Designing a minibinder against NusA

The surface that this binder covers on NusA, a bacterial transcription termination protein, takes in the N-terminal loop and helix, a short strand with its neighbouring loops, and the end of a later helix. It mixes hydrophobic side chains with acidic and basic ones.

Target sequence: MKIRLDTEALKKINLFQTITGSDILDMIDTDDQIFFVVTEGDYGLAVGKDGVKIKKAEKIFKKRIKIIEASKDLETFIKNMIPEVKEIIVKDKKIRIKIDIKDRPRVIGKSGKNIKVMKQLLERMFEINDIKIL

Starting binder, 88 residues: MEEKSPKELRREIRRIVRRYRKDPYFRLFVREHKKTRKPGNFTRLFAIIVDENEPKNKKARKEFRKAFRAAQKYVLLELMLEEVEEKQ

Predicted complex (target, then binder):
Amino acid sequence: MKIRLDTEALKKINLFQTITGSDILDMIDTDDQIFFVVTEGDYGLAVGKDGVKIKKAEKIFKKRIKIIEASKDLETFIKNMIPEVKEIIVKDKKIRIKIDIKDRPRVIGKSGKNIKVMKQLLERMFEINDIKIL
Amino acid sequence: MEEKSPKELRREIRRIVRRYRKDPYFRLFVREHKKTRKPGNFTRLFAIIVDENEPKNKKARKEFRKAFRAAQKYVLLELMLEEVEEKQ
Repeated sequence: MKIRLDTEALKKINLFQTITGSDILDMIDTDDQIFFVVTEGDYGLAVGKDGVKIKKAEKIFKKRIKIIEASKDLETFIKNMIPEVKEIIVKDKKIRIKIDIKDRPRVIGKSGKNIKVMKQLLERMFEINDIKIL
Repeated sequence: MEEKSPKELRREIRRIVRRYRKDPYFRLFVREHKKTRKPGNFTRLFAIIVDENEPKNKKARKEFRKAFRAAQKYVLLELMLEEVEEKQ
């Protein structure tokens, strides 16, 4: 069972790397879209000029794709995930993210789908699971 | 369509191992993966290794990225081989 899940994720990572030339560290596949975490420096390579590579990948996967650039710095990674962020408050592995009220629906996503993915990535990359959007 | 036989999968695995078995980064990725023996943990493990070990020198970083990609492929092929053999 669990081996099969990892195999499918690795197949998708391998295919995306082949299409774009970027190196992928992680992915989360949802019913709406695929989130790929690219290695630091590979964001432009993954998107391609004028979005040509990511659009090609979206056609092949038949799903929208979001690219998030990895970073060793927690706040930089959060900003890479959520460009709309106004302020990040970090204390004892508790993260509070301030966003203009007009941007909250897009950032949180329908039924909290986007924030759920963001929490999963932060736990995987930084072992942080206490996250709130203010 | 993408159903490779056990023989084909083993051939691909041998090709990667032949090329990378002496590469210190490839050996690191594979050794750490084997220590966990937990399917589903590969992406987090590999991300940690990249964060801790990726060299700053551009030439060395290029070689590191090749080893990273080879280790990913190796793990994928082993998982596929396990799946095919479990269906026997």

The binder meets this surface mainly through helices 4 and 5. All structures and binding outcomes here are computer predictions, not measurements. Each design is built from and compared with the parent sequence, meaning the best one so far.

Is F42P+R44K favourable or unfavourable for binding? Prediction: favourable. In binder helix 4, Phe42 lay against target Leu10, while Arg44 formed a salt bridge with target Glu127 and a hydrogen bond to the Arg124 backbone. Pro42 has no steady contact and Lys44 only grazes target Lys2, so the contacts do not explain the gain. This design becomes the parent sequence.

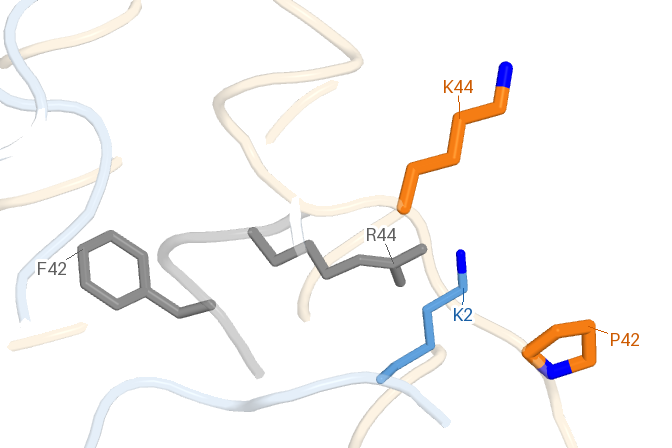
F42P+R44K near target Lys2, with the old binder overlaid on the new pose, old side chains gray, new ones orange and target residues blue. The close-ups each come from a single predicted structure, whose polar contacts are dashed; the text counts only contacts that most of the models share.

Does binding survive A47K+E54R+K73Q intact? Prediction: yes, and it improves. In binder helix 4, Ala47 touched target Leu25 and Met125; the longer Lys47 lies against Met125 and Phe126. Binder loop residue Glu54 had no steady partner, but Arg54 pairs with target Asp42 and hydrogen-bonds to Thr39 and the Glu40 backbone. Binder position 73 still only brushes target Asn14. A positive charge plausibly suits the acidic loop, though no replacement is tested alone. All three carry forward.

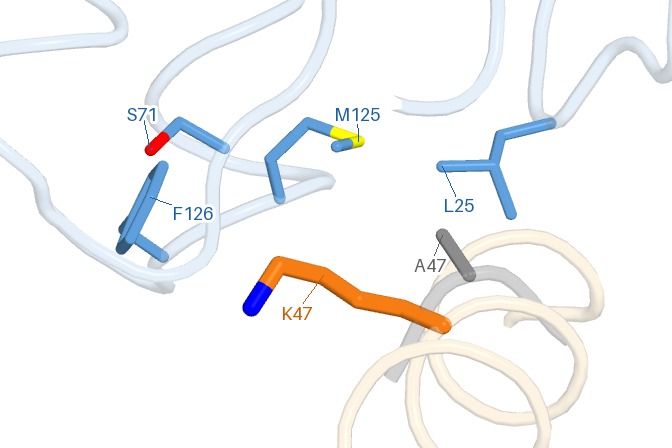
A47K beside target Leu25, Ser71, Met125 and Phe126.

Is binding tighter or looser after G40Y+M80Y? Prediction: much looser. Gly40, in binder helix 3, skimmed target Arg4, and Met80, in helix 5, rested on target Thr7. With both tyrosines, no reliable binding pose emerges. Either ring may be too bulky for its place. The parent sequence stays.

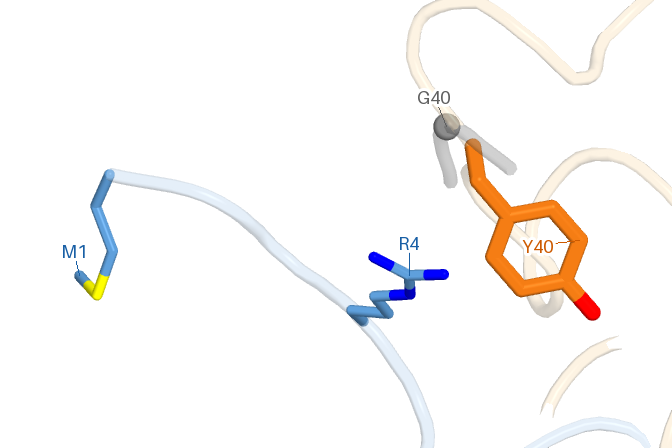
G40Y near target Met1 and Arg4.

Does K38R+Q72Y favour or disfavour binding? Prediction: it strongly disfavours it. Binder position 38 has no steady contact either way. Gln72, in binder helix 5, hydrogen-bonded to target Gln17 and the Ile24 backbone. Tyr72 keeps the backbone bond but trades Gln17 for packing against Leu10 and Ile13, while binder Phe46 loses target Leu5 and Leu10. The new ring may displace an existing hydrophobic contact. Neither replacement is kept.

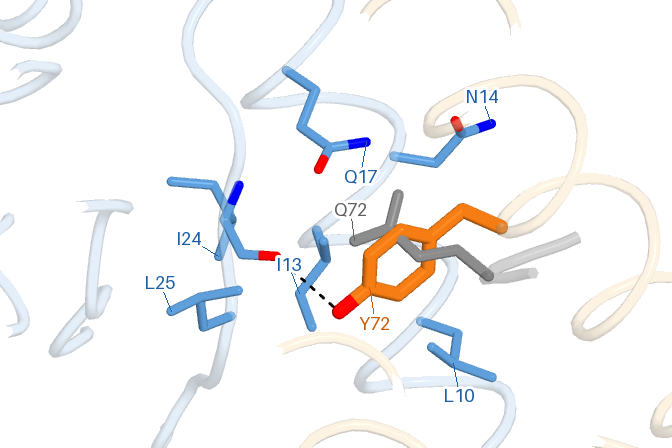
Q72Y among target Leu10, Ile13, Asn14, Gln17, Ile24 and Leu25.

Does binding come through K47E+L79M intact? Prediction: no, it weakens. Glu47 gives up the packing of binder Lys47 against target Met125 and Phe126, perhaps because it is shorter and its charge is unwelcome near target Glu127. In binder helix 5, Met79 adds target Thr7 and Leu10 to the Asp6 contact of Leu79. However, the pose shifts, and binder Thr43 loses its hydrogen bond to target Asp26. The parent sequence stands.

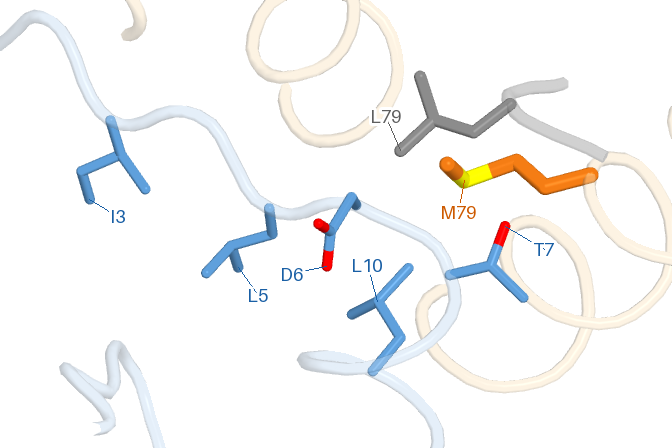
L79M beside target Ile3, Leu5, Asp6, Thr7 and Leu10.

Tighter or looser binding after I16L+K38L? Prediction: tighter. These positions, in binder helices 1 and 3, have no steady target contact before or after. Neighbouring Pro39 gains a backbone hydrogen bond to target Arg4, so the benefit may be indirect, through how helix 3 sits. This is the new parent sequence.

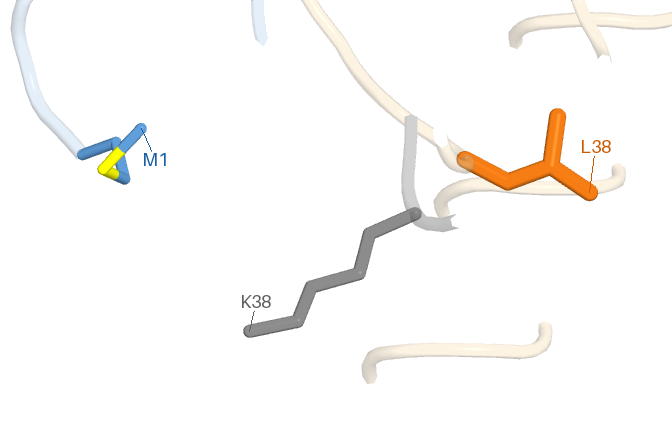
K38L near target Met1.

Is D51N+R69T favourable or unfavourable for binding? Prediction: strongly unfavourable. Asp51, in binder helix 4, touched target Lys72 and hydrogen-bonded to it through the backbone. Arg69, in helix 5, lay along target Gln17, bonded to the Ser22 backbone and formed a salt bridge with Asp23. No dependable pose remains. Each replacement removes a charge complementary to its partner, so either could be responsible. Both are discarded.

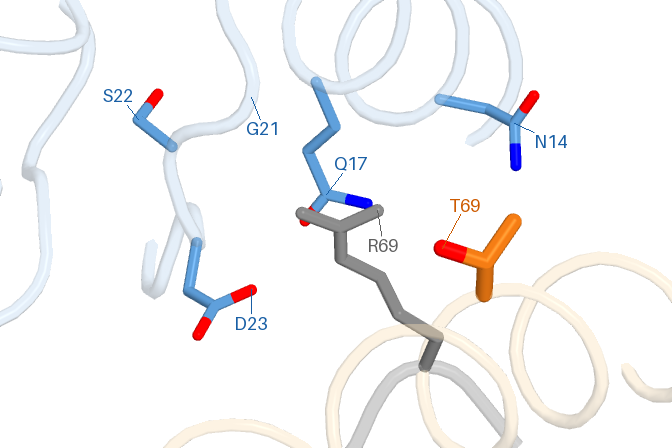
R69T facing target Asn14, Gln17, Gly21, Ser22 and Asp23.

Does binding survive P39E+R69P intact? Prediction: no, it weakens greatly. Glu39 loses the contacts of binder Pro39 with target Arg4. Pro69 merely grazes target Asn14 and Gln17, giving up the arginine's bonds to Ser22 and Asp23, and the pose moves. Proline may also distort binder helix 5, but loss of the arginine is what this design shares with the previous one. The parent sequence is unchanged.

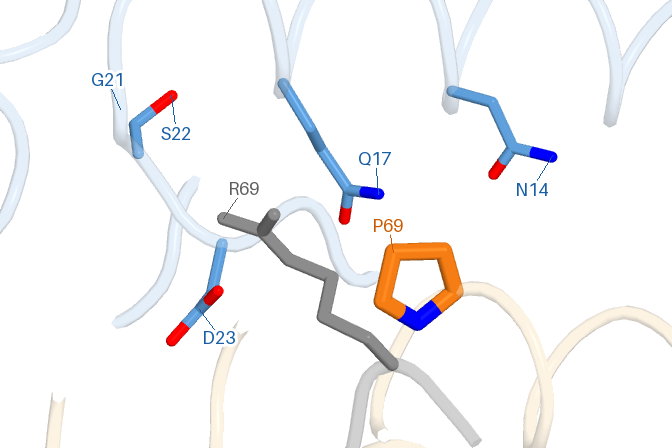
R69P facing target Asn14, Gln17, Gly21, Ser22 and Asp23.

Is binding tighter or looser with P39K+E86A? Prediction: tighter. Binder Lys39 only brushes target Arg4, which Pro39 had packed against and hydrogen-bonded. Position 86, late in binder helix 5, has no steady contact either way. The contacts leave the gain unexplained, but suggest that the proline's hold on Arg4 is dispensable. Both replacements join the parent sequence.

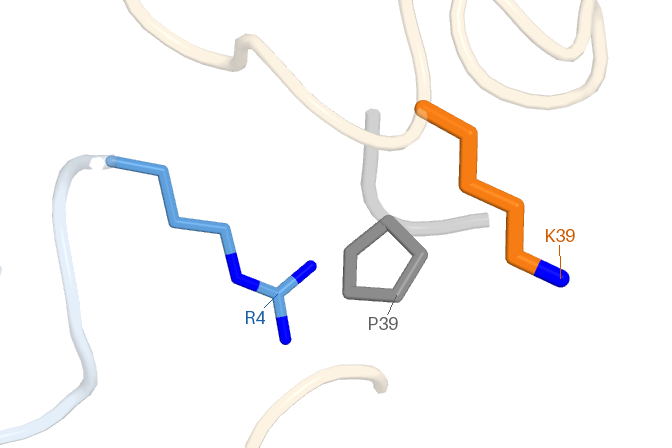
P39K beside target Arg4.

Is D51E+K66E favourable or unfavourable for binding? Prediction: strongly unfavourable. Binder Glu51 touches target Lys72 just as Asp51 did, and position 66 in helix 5 has no steady partner. Binder Phe68 loses target Ile24. The charge reversal at 66 might be costly near the acidic target loops, but that is not isolated. The parent sequence stays.

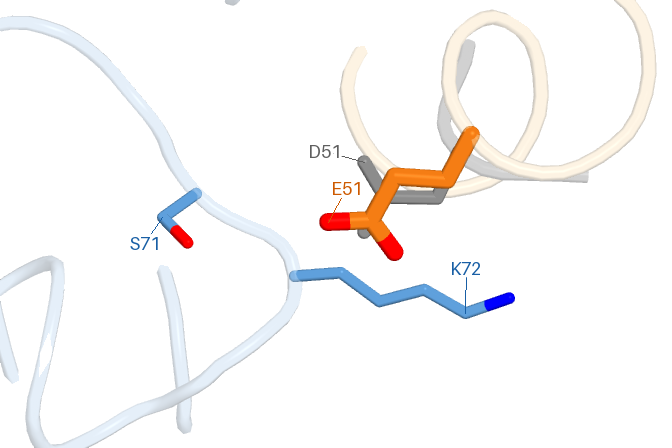
D51E beside target Ser71 and Lys72.

Does binding remain intact after L9A+T36L? Prediction: no, it falls sharply. Neither position, in binder helices 1 and 3, holds the target before or after. Yet binder Phe46 loses target Leu10, and Phe68 loses Ile24. Altered packing within the binder may move these rings. The design is set aside.

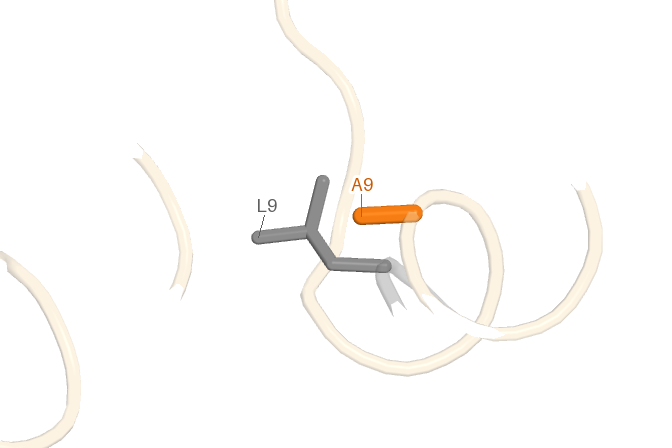
L9A, with the old binder overlaid on the new pose and no target residue close enough to draw.

Tighter or looser binding after D51E+N53Y? Prediction: neither, really. Binder Glu51 keeps the contact with target Lys72, and position 53 in helix 4 has no steady partner either way. Binder Phe68 loses target Ile24 and Leu25, while Phe46 picks up Leu25 and Arg54 gains a salt bridge to target Asp23. These shifts may cancel. The parent sequence is retained.

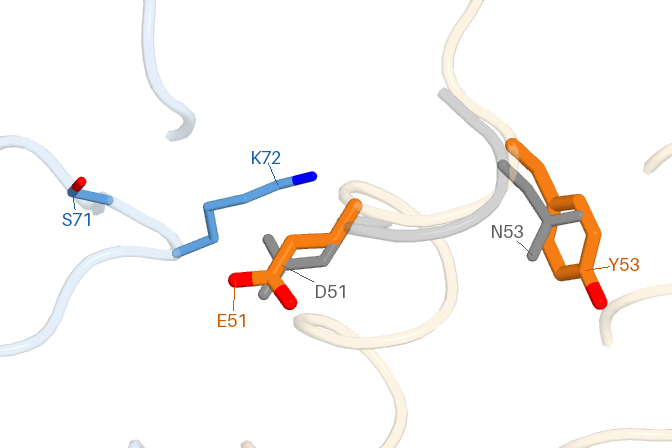
D51E+N53Y near target Ser71 and Lys72.

Does D51E+K58P+K87A favour or disfavour binding? Prediction: it disfavours it. Binder position 51 still touches target Lys72, and positions 58 and 87, at opposite ends of helix 5, have no steady contact before or after. Binder Arg54 gains target Asp23, but Phe68 again loses Ile24. No single cause is clear, and none of the three is kept.

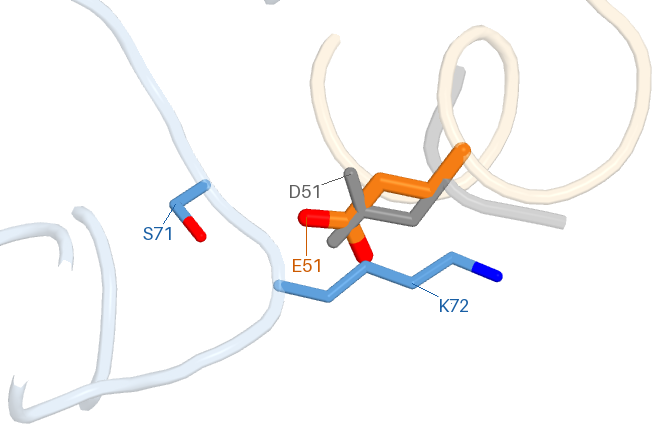
D51E next to target Ser71 and Lys72.

Does binding survive R15K+D51E intact? Prediction: no, it is much weaker. Position 15, in binder helix 1, has no steady contact with either side chain. Binder Glu51 adds a backbone hydrogen bond to target Lys72, yet Phe68 slips off Ile24. That loss accompanies every Glu51 design, including the neutral one, so it cannot alone explain the drop. The parent sequence stands.

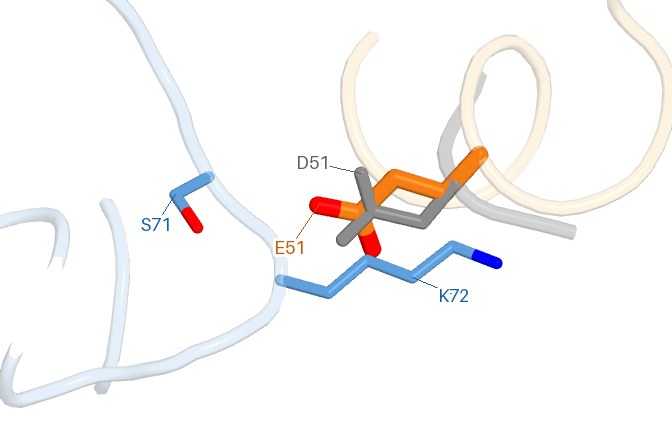
D51E with target Ser71 and Lys72.

Is binding tighter or looser after K39R+F68L? Prediction: much looser. Binder Arg39 loses the lysine's faint contact with target Arg4. Phe68, in binder helix 5, covered target Asp23, Ile24 and Leu25, whereas Leu68 reaches only Asp23. Binder Thr43 also loses target Arg124 and Met125. The smaller side chain probably leaves the hydrophobic patch poorly covered, though Arg39 may contribute. Neither carries forward.

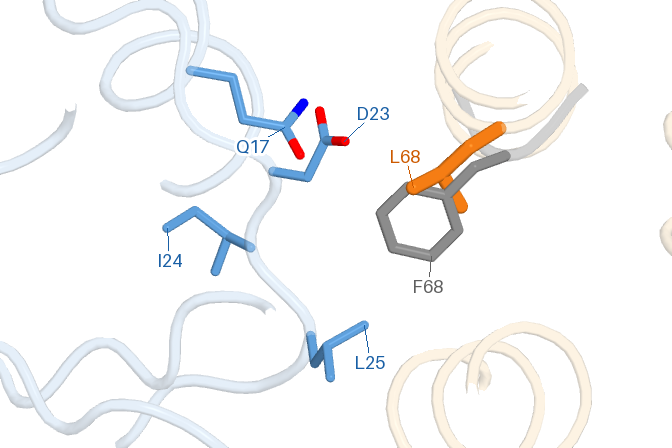
F68L beside target Gln17, Asp23, Ile24 and Leu25.

Is G40V+K66E+A70G favourable or unfavourable for binding? Prediction: strongly unfavourable. Binder Val40 loses the glycine's light touch on target Arg4, and positions 66 and 70 in helix 5 have no steady contacts either way. Binder Asn41 leaves the target Arg124 backbone for Ile3 and Arg4. Valine may restrict a backbone that needs glycine, while Gly70 may loosen its helix. The parent sequence stays.

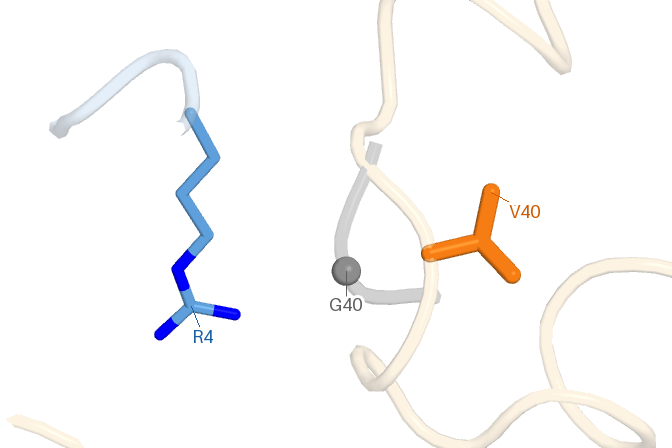
G40V near target Arg4.

The best design overall carries I16L+K38L+P39K+F42P+R44K+A47K+E54R+K73Q+E86A. It is predicted to bind far better than the starting binder, with a confidently modelled interface.

Final sequence: MEEKSPKELRREIRRLVRRYRKDPYFRLFVREHKKTRLKGNPTKLFKIIVDENRPKNKKARKEFRKAFRAAQQYVLLELMLEEVEAKQ

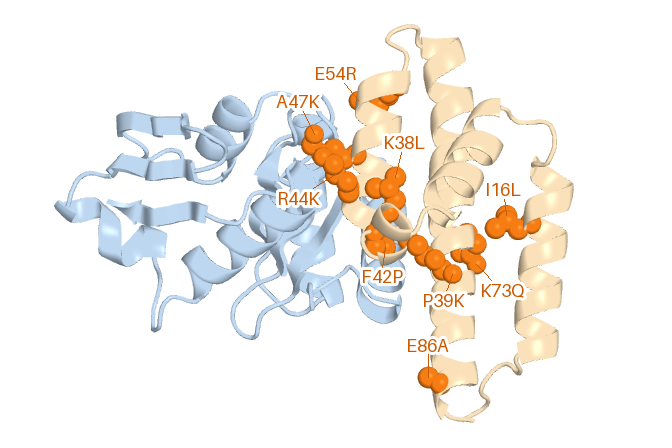
The whole final complex, with the target pale blue, the binder pale orange and side chains that differ from the start as orange spheres.

The predictions favour a binder that covers the target's hydrophobic patches: Phe68 over target Ile24 and Leu25, Val50 on Leu25, Phe46 on Leu5 and Leu10, Leu76 on Leu10, and the long Lys47 against Met125 and Phe126. They favour positive charge facing the acidic loops, with binder Arg54 at target Asp42, and Arg65 and Arg69 at Asp23. Polar side chains complete the modelled interface, with binder Gln72 bonding to target Gln17 and the Ile24 backbone, Thr43 to Asp26, and Glu83 to Thr7.

Because replacements come in groups, the cautions are inferences. The predictions favour keeping binder Gly40 and Arg69, and avoiding a smaller residue at 68, tyrosine at 72 or 80, and glutamate at 47 or 66. No design with glutamate at 51 improves on its parent sequence. Positions that do not touch the target also deserve care, since changing them can move predicted binding in either direction.